# Minibinder mutations against the DBL DH domain

The target was the DH domain of human proto-oncogene DBL, a nucleotide exchange factor for Rho-family GTPases. Its site was a mostly helical surface where aliphatic side chains lay among polar and charged ones.

Target sequence: LKNHVLNELIQTERVYVRELYTVLLGYRAEMDNPEMFDLMPPLLRNKKDILFGNMAEIYEFHNDIFLSSLENCAHAPERVGPCFLERKDDFQMYAKYCQNKPRSETIWRKYSECAFFQECQRKLKHRLRLDSYLLKPVQRITKYQLLLKELLKYSKDCEGSALLKKALDAMLDLLKSVNDS

Starting minibinder, 78 residues: QNPEENKPYVDFMESLLKELEDEISDKQKRAMERYIRVFREIGSSFYLERFLVIVLSADISEESIRKARALIDKLFNQ

Here is the predicted structure of the unmutated complex.
Amino acid sequence: LKNHVLNELIQTERVYVRELYTVLLGYRAEMDNPEMFDLMPPLLRNKKDILFGNMAEIYEFHNDIFLSSLENCAHAPERVGPCFLERKDDFQMYAKYCQNKPRSETIWRKYSECAFFQECQRKLKHRLRLDSYLLKPVQRITKYQLLLKELLKYSKDCEGSALLKKALDAMLDLLKSVNDS
Amino acid sequence: QNPEENKPYVDFMESLLKELEDEISDKQKRAMERYIRVFREIGSSFYLERFLVIVLSADISEESIRKARALIDKLFNQ
Repeated sequence: LKNHVLNELIQTERVYVRELYTVLLGYRAEMDNPEMFDLMPPLLRNKKDILFGNMAEIYEFHNDIFLSSLENCAHAPERVGPCFLERKDDFQMYAKYCQNKPRSETIWRKYSECAFFQECQRKLKHRLRLDSYLLKPVQRITKYQLLLKELLKYSKDCEGSALLKKALDAMLDLLKSVNDS
Repeated sequence: QNPEENKPYVDFMESLLKELEDEISDKQKRAMERYIRVFREIGSSFYLERFLVIVLSADISEESIRKARALIDKLFNQ
């Protein structure tokens, strides 16, 4: 059970990193692709940074640092808490992402039916629209907390349970601080 | 603004509230119901995020944690 939860954490981290990459290349980078300019409302071209916020920073953190940190825990469940706590300050970039979300959503609502977004979705063969992918960072933070809660319940009297609880508390505090601002 | 675009998120929030209703306080339940209503009308992720904070702050059973994980995965994979 404990190893199953840890494996899920790692496997879903790999999926998350790939999903962020796919959005950044399949949507964000395409806003600079001359072949797509005719499909794009002129005012949308200037809104790339508002639409995606700091998703590129989030991708880089997970791709360059956090995924490998979690993979190193594959056979050492007691190190999961420390993995999150050592990166607590990095996770604060999620606050910036979430604070930008209302502005991002305004842009999305204004342009959601434009041909550019439809063509990007078609080329990626995505069932879901961009707005669902822009919520993936919120989903990910939520998933971490649920997986850590489950792991803690199976780790009674195990090494690292105290640090695992502190990691859980820190991640909940992150999400609460976003909602209080 | 297409109400059908909000429906998968509303369905998710309603399903999760139903799974948790016996494990949360009346105050938490009322707050979650308010966030569902406002999200249905406005569609802002702000209300989804506030809904999720209540879920994550609640002391819920292991079974409900697994059901919450499954519902989140369903929402974002389909």

Structures and binding outcomes alike were computed, and none was backed by experiment. In each trial, a script mutated the best design so far, called the parent.

## Trial 1: F76Q

In the F76Q variant, the binder's predicted hold on the target was much stronger. On binder helix 4, Phe76 had rested against target Leu135 and Gln139, with a backbone hydrogen bond to Lys136. Gln76 kept only Gln139 as a partner, adding a hydrogen bond to its backbone.

The pose shifted, bringing binder Phe46 against target Cys98, Lys101 and Pro102, while binder Glu5 and Tyr9 lost contacts. The benefit may have come from this reseating as well as from the amide's ability to hydrogen-bond. F76Q was carried forward.

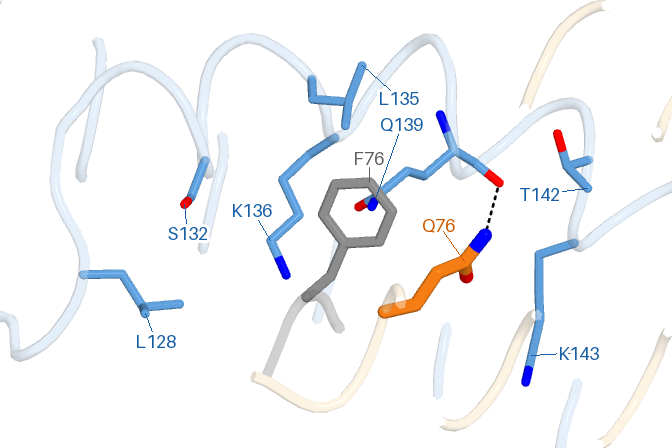
F76Q, with the old side chain gray, the new one orange, and target residues including Leu135, Lys136 and Gln139 blue. Each close-up shows one of several predicted models, with close polar atoms joined by dashes; the discussion ignores those that don't recur across predictions.

## Trial 2: R50L

Checked in silico, R50L looked like an upgrade. Both side chains, on binder helix 3, lay against target Val178, a nonpolar partner that probably suited leucine better than charged arginine. Binder helix 2 also engaged target Asn179 through Ala31, Arg34 and Tyr35. The mutation was kept.

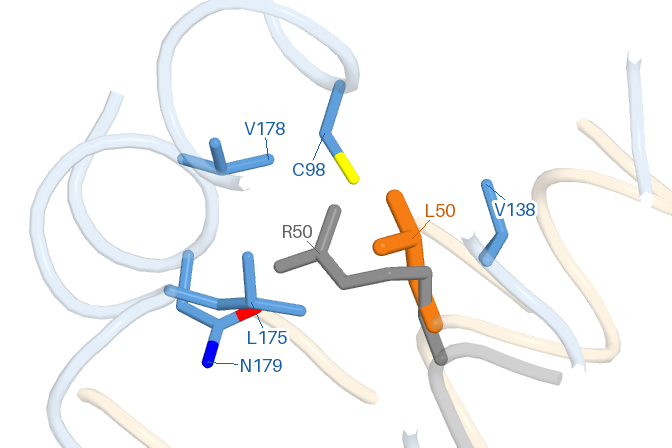
R50L near target Val138, Leu175, Val178 and Asn179.

## Trial 3: L75A

With L75A, predicted target engagement was reduced relative to the parent. Leucine and alanine both only grazed target Gln139 from binder helix 4, so direct contact did not explain the drop. Farther off, binder Ala31 and Tyr35 lost their packing against target Asn179, suggesting an indirect effect. Leu75 stayed.

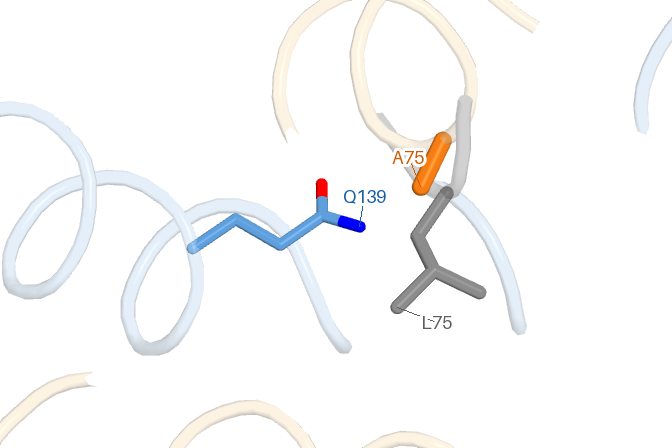
L75A beside target Gln139.

## Trial 4: Y35R

Put simply, Y35R was predicted to make the binder stick much less tightly. Tyr35, on binder helix 2, had both hydrogen-bonded to target Asn179 and packed against it. Arginine supplied hydrogen bonds without the packing. The pose shifted, and binder Ala31 and Arg34 also lost contacts with Asn179, so the ring may have helped seat this helix. The parent was retained.

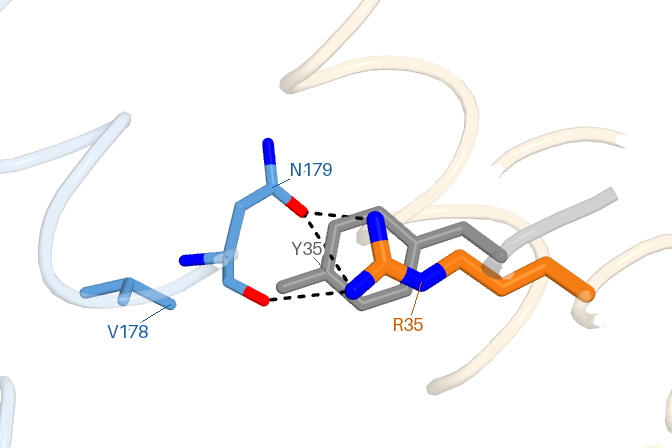
Y35R beside target Val178 and Asn179.

## Trial 5: Q28D, E49D, A58N and E62D

Set against the parent, the variant with Q28D, E49D, A58N and E62D showed superior predicted binding. On binder helix 3, the shorter Asp49 still met target Val138 and hydrogen-bonded to Gln139, but gave up Leu135 and Thr142.

The other binder positions behaved as before: 28 brushed target Leu172, 62 brushed Lys153, and the loop backbone at 58 bonded to Lys149. Binder Ile72 gained packing against target Thr142. The contacts gave no clear explanation, and no single mutation could be credited. All four were carried forward.

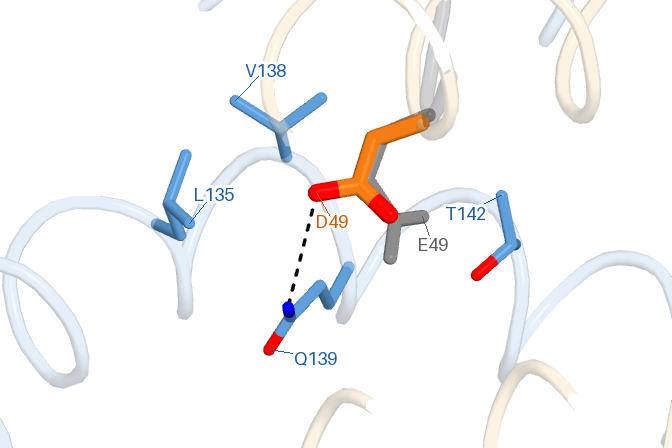
E49D among target Leu135, Val138, Gln139 and Thr142.

## Trial 6: Q76F

In the Q76F variant, the binder's modelled hold was weaker. The restored phenylalanine kept the backbone hydrogen bond to target Lys136, but left Gln139 to lean on Val15 and Lys136. As in trial 1, a polar side chain seemed to suit these largely polar surroundings better than a ring. Gln76 remained in the parent.

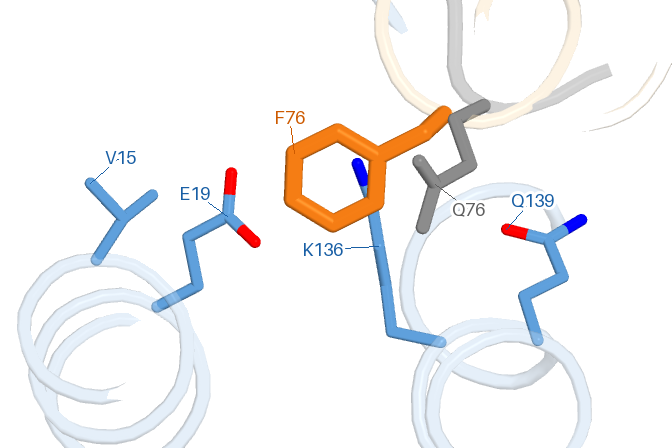
Q76F near target Val15, Glu19, Lys136 and Gln139.

## Trial 7: R34H and L50W

In silico, R34H with L50W looked like a large downgrade. Binder Arg34 had hydrogen-bonded to the backbone of target Asn179, whereas the shorter histidine found no lasting partner. Binder Trp50 kept target Val178 and reached Cys98, but the pose shifted and binder Ala31 and Tyr35 lost their contacts with Asn179. Lost reach, added bulk or both could have been responsible. Neither mutation was kept.

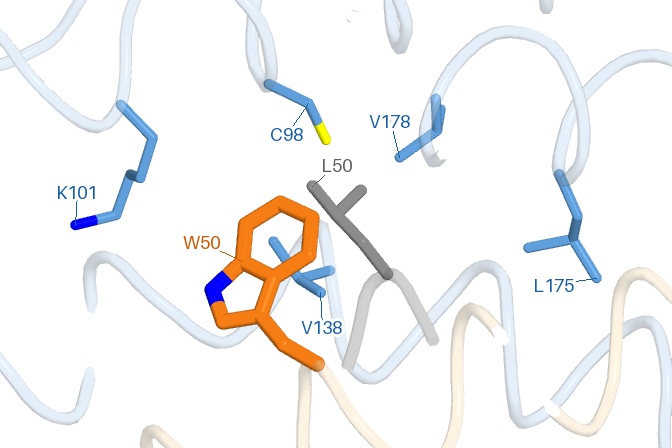
L50W near target Cys98, Val138, Leu175 and Val178.

## Trial 8: L17M

With L17M, predicted target engagement was comparable to the parent's. Neither side chain, on binder helix 1, touched the target consistently, which fitted a neutral exchange of similar hydrophobic residues. New contacts from binder Arg34 to target Ser181 and from binder Ile72 to target Lys143 brought no evident benefit. Leu17 stayed.

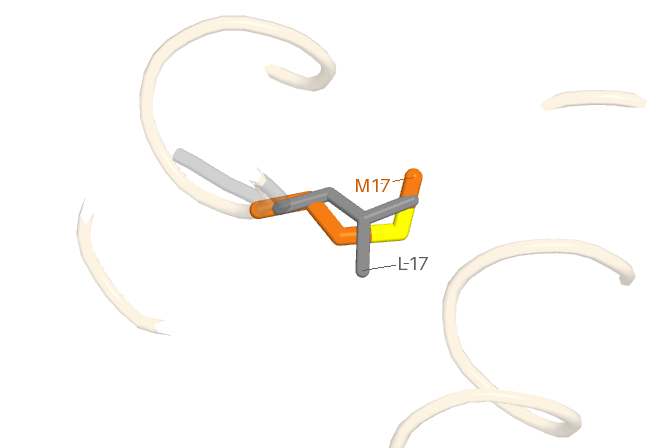
L17M, with no target residue close enough to draw.

## Trial 9: D49R, L50F, I54Y and I72T

Together, D49R, L50F, I54Y and I72T were predicted to make the binder stick far less tightly. On binder helix 3, Arg49 reversed the charge and traded target Val138 and Gln139 for Leu135. Binder Phe50 added target Cys98 and Leu175, while binder Tyr54 left target Leu172 and Asn179 for Lys176. On helix 4, the smaller Thr72 kept target Leu146 but lost Thr142.

Binder Tyr35 also let go of target Asn179. The enlarged helix 3 side chains may have crowded the interface, although their effects were not separated from that of I72T. The set was discarded.

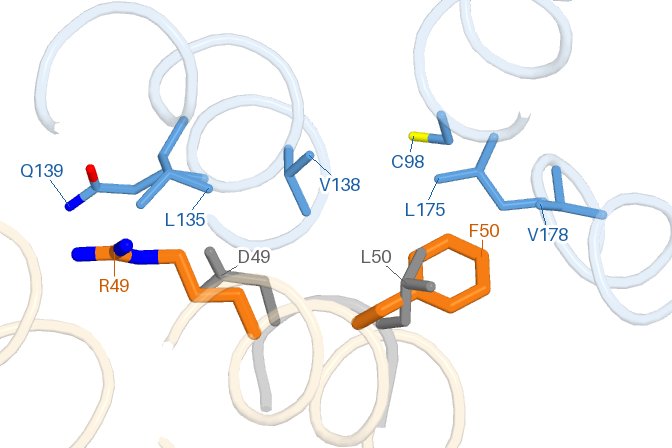
D49R and L50F near target Cys98, Leu135, Val138, Gln139 and Val178.

## Trial 10: I65L and Q76E

Compared with the parent, the variant with I65L and Q76E was superior in computed binding. Both positions lay on binder helix 4. Glu76 kept its backbone bond to target Lys136 and exchanged packing against Gln139 for a salt bridge with Lys143. Binder Leu65 settled against target Lys149, whereas isoleucine had only skimmed Leu146.

Elsewhere, binder Asp49 switched its hydrogen bonding from target Gln139 to Thr142, and binder Arg34 reached the backbone of target Val178. Charge pairing and closer packing were both plausible contributors, and both mutations were carried forward.

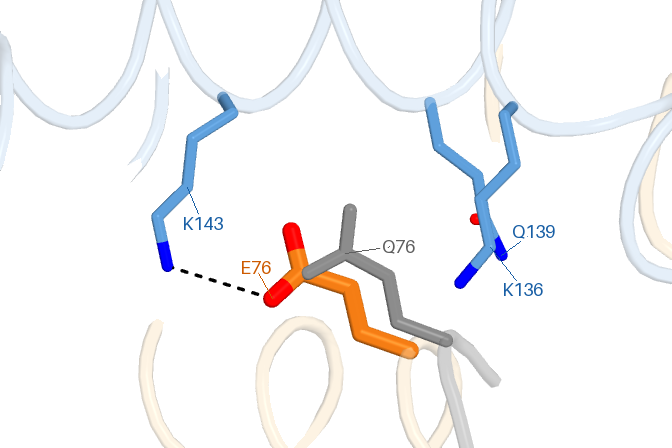
Q76E beside target Lys136, Gln139 and Lys143.

## Trial 11: Y35R and V53M

In the variant with Y35R and V53M, the predicted hold was much weaker. Binder Arg35 still hydrogen-bonded to target Asn179, but lacked tyrosine's packing there and its bond to the Val178 backbone. On binder helix 3, Val53 had nestled among target Ile141, Thr142, Leu172 and Leu175; methionine added Val138 and Gln145 but lost Leu172. Binder Ala31 and Arg34 also lost contacts, echoing the loosening of helix 2 with Y35R alone. The parent stood.

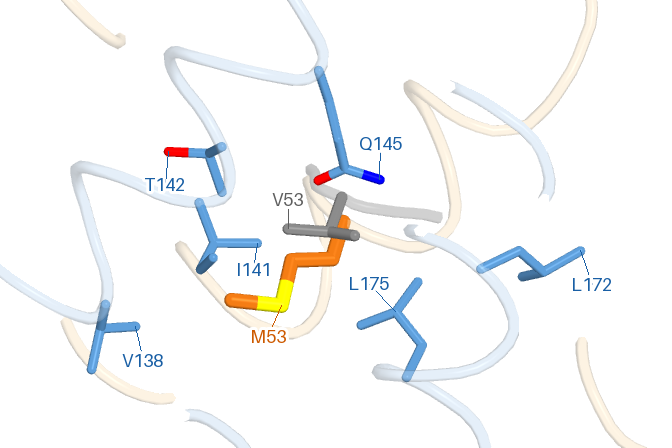
V53M among target Ile141, Thr142, Leu172 and Leu175.

## Trial 12: L56D

Checked computationally, L56D looked like a severe downgrade. Leu56, on binder helix 3, had lain against target Gln145 and Leu146. The variant could not be placed reliably on the target, so its contacts were unknown. A likely cause was the cost of burying a short, charged side chain where a hydrophobic one had fitted. Leu56 was retained.

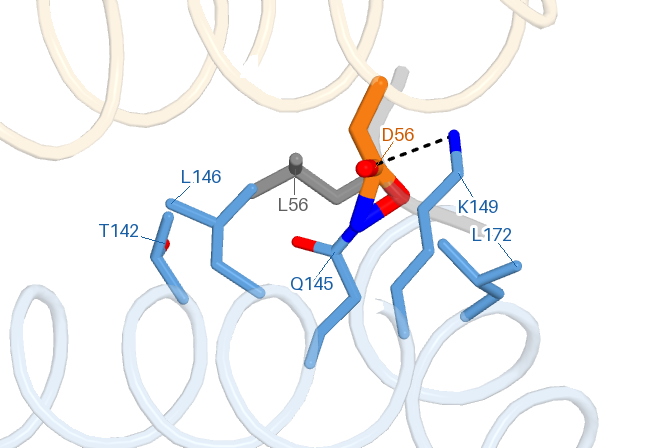
L56D near target Thr142, Gln145 and Leu146.

## Trial 13: V53M

With V53M alone, predicted engagement was reduced relative to the parent. Binder Met53 again reached target Val138 and Gln145 at the expense of Leu172, and binder Ala31 and Arg34 again lost contacts around target Asn179. The longer side chain may have disturbed the seating that compact valine allowed. The drop was smaller than in trial 11, suggesting that Y35R had added its own penalty there. Val53 stayed.

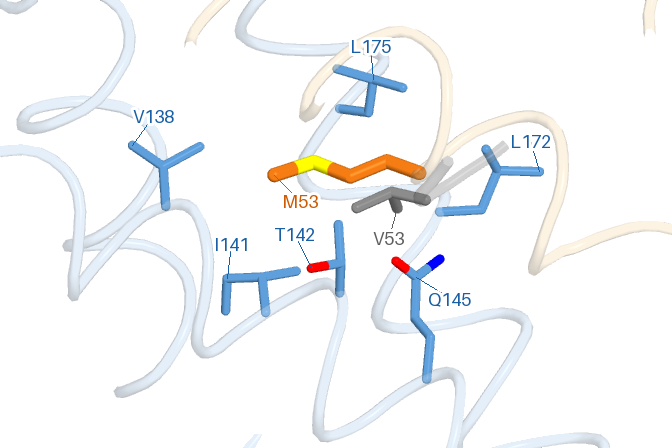
V53M with target Val138, Gln145, Leu172 and their neighbors.

## Trial 14: L52Y

L52Y was predicted to make the binder stick less tightly. On binder helix 3, Leu52 had packed against target Thr142, whereas tyrosine made only glancing contact with Thr142 and Gln145. Binder Arg34 and Tyr35 lost their bonds to the target Val178 backbone. The ring apparently fitted less well, and new salt bridges elsewhere did not compensate. The mutation was dropped.

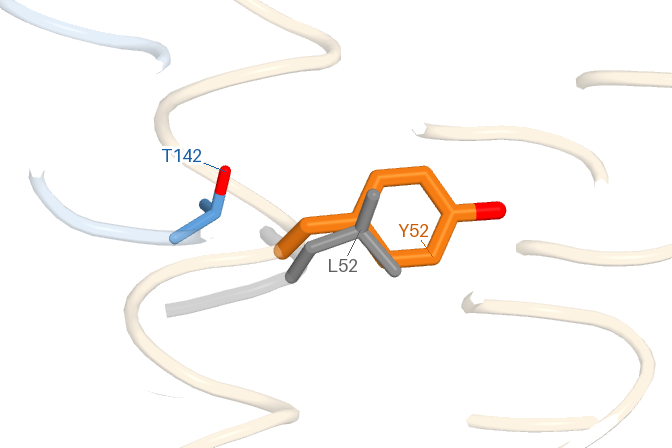
L52Y beside target Thr142.

## Trial 15: A31V, L65I, E76R and N77S

Set against the parent, the variant with A31V, L65I, E76R and N77S showed far inferior predicted binding. Binder Arg76 lost the salt bridge and put a positive charge near target Lys136, Arg140 and Lys143. Binder Ile65 only brushed target Leu146 and Lys149. Binder Val31 still met target Asn179, and binder Ser77 kept the backbone bond to target Arg127.

Repulsion was a plausible cause, but E76R was not tested alone, and binder Arg34 and Tyr35 also lost hydrogen bonds. None of these mutations was kept.

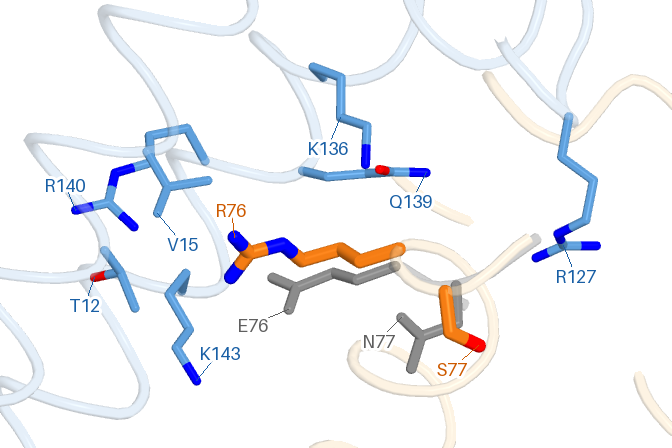
E76R and N77S near target Arg127, Lys136, Arg140 and Lys143.

## The resulting design

The best design came from trial 10 and carried Q28D, E49D, R50L, A58N, E62D, I65L and F76E relative to the start. Its predicted binding was far better than the starting design's, and its interface was modelled with confidence.

Final sequence: QNPEENKPYVDFMESLLKELEDEISDKDKRAMERYIRVFREIGSSFYLDLFLVIVLSNDISDESLRKARALIDKLENQ

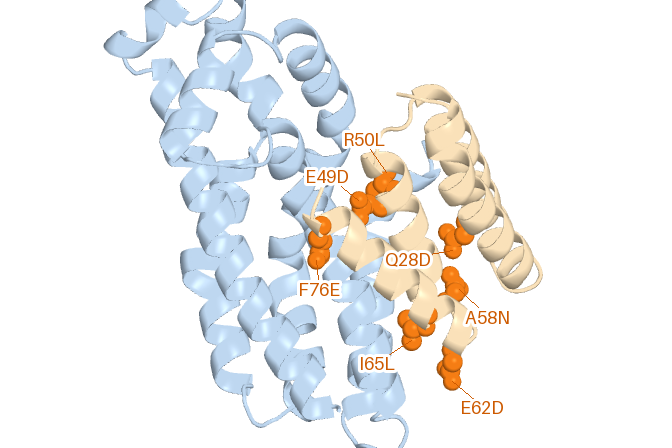
The final complex, with the target pale blue, the binder pale orange and side chains that differ from the start as orange spheres.

## What the predictions favored

On binder helix 3, the predictions favored aliphatic side chains of modest size: Leu50 against target Val178, Leu52 against Thr142, Val53 among Ile141, Leu172 and Leu175, and Leu56 against Gln145 and Leu146. Binder Phe46, never mutated, covered target Cys98 and Pro102, while binder Asp49 hydrogen-bonded to target Thr142.

On helix 2, they favored Ala31, Arg34 and Tyr35 gathered around target Asn179, with a side chain at 35 that could both pack and hydrogen-bond. Most weaker variants lost part of this arrangement, even when mutated elsewhere.

On helix 4, they favored leucine over alanine at 75 and a polar residue at 76. Glutamine there beat phenylalanine, and glutamate, paired with target Lys143, did better still when introduced with binder Leu65. Binder Ile72 packed against target Thr142 and Leu146, and salt bridges linked binder Arg69 to target Glu8 and Glu150. Binder Asp59, Asp62 and Asp73 met target Lys149, Lys153 and Lys143, respectively.

The predictions disfavored aspartate at binder position 56, arginine at 35, tyrosine at 52 and methionine at 53. Aromatics at 50 and arginine at 49 or 76 were also suspect, though seen only in combinations. Extra contacts from a larger side chain generally did not pay when helix 2 lost part of its hold.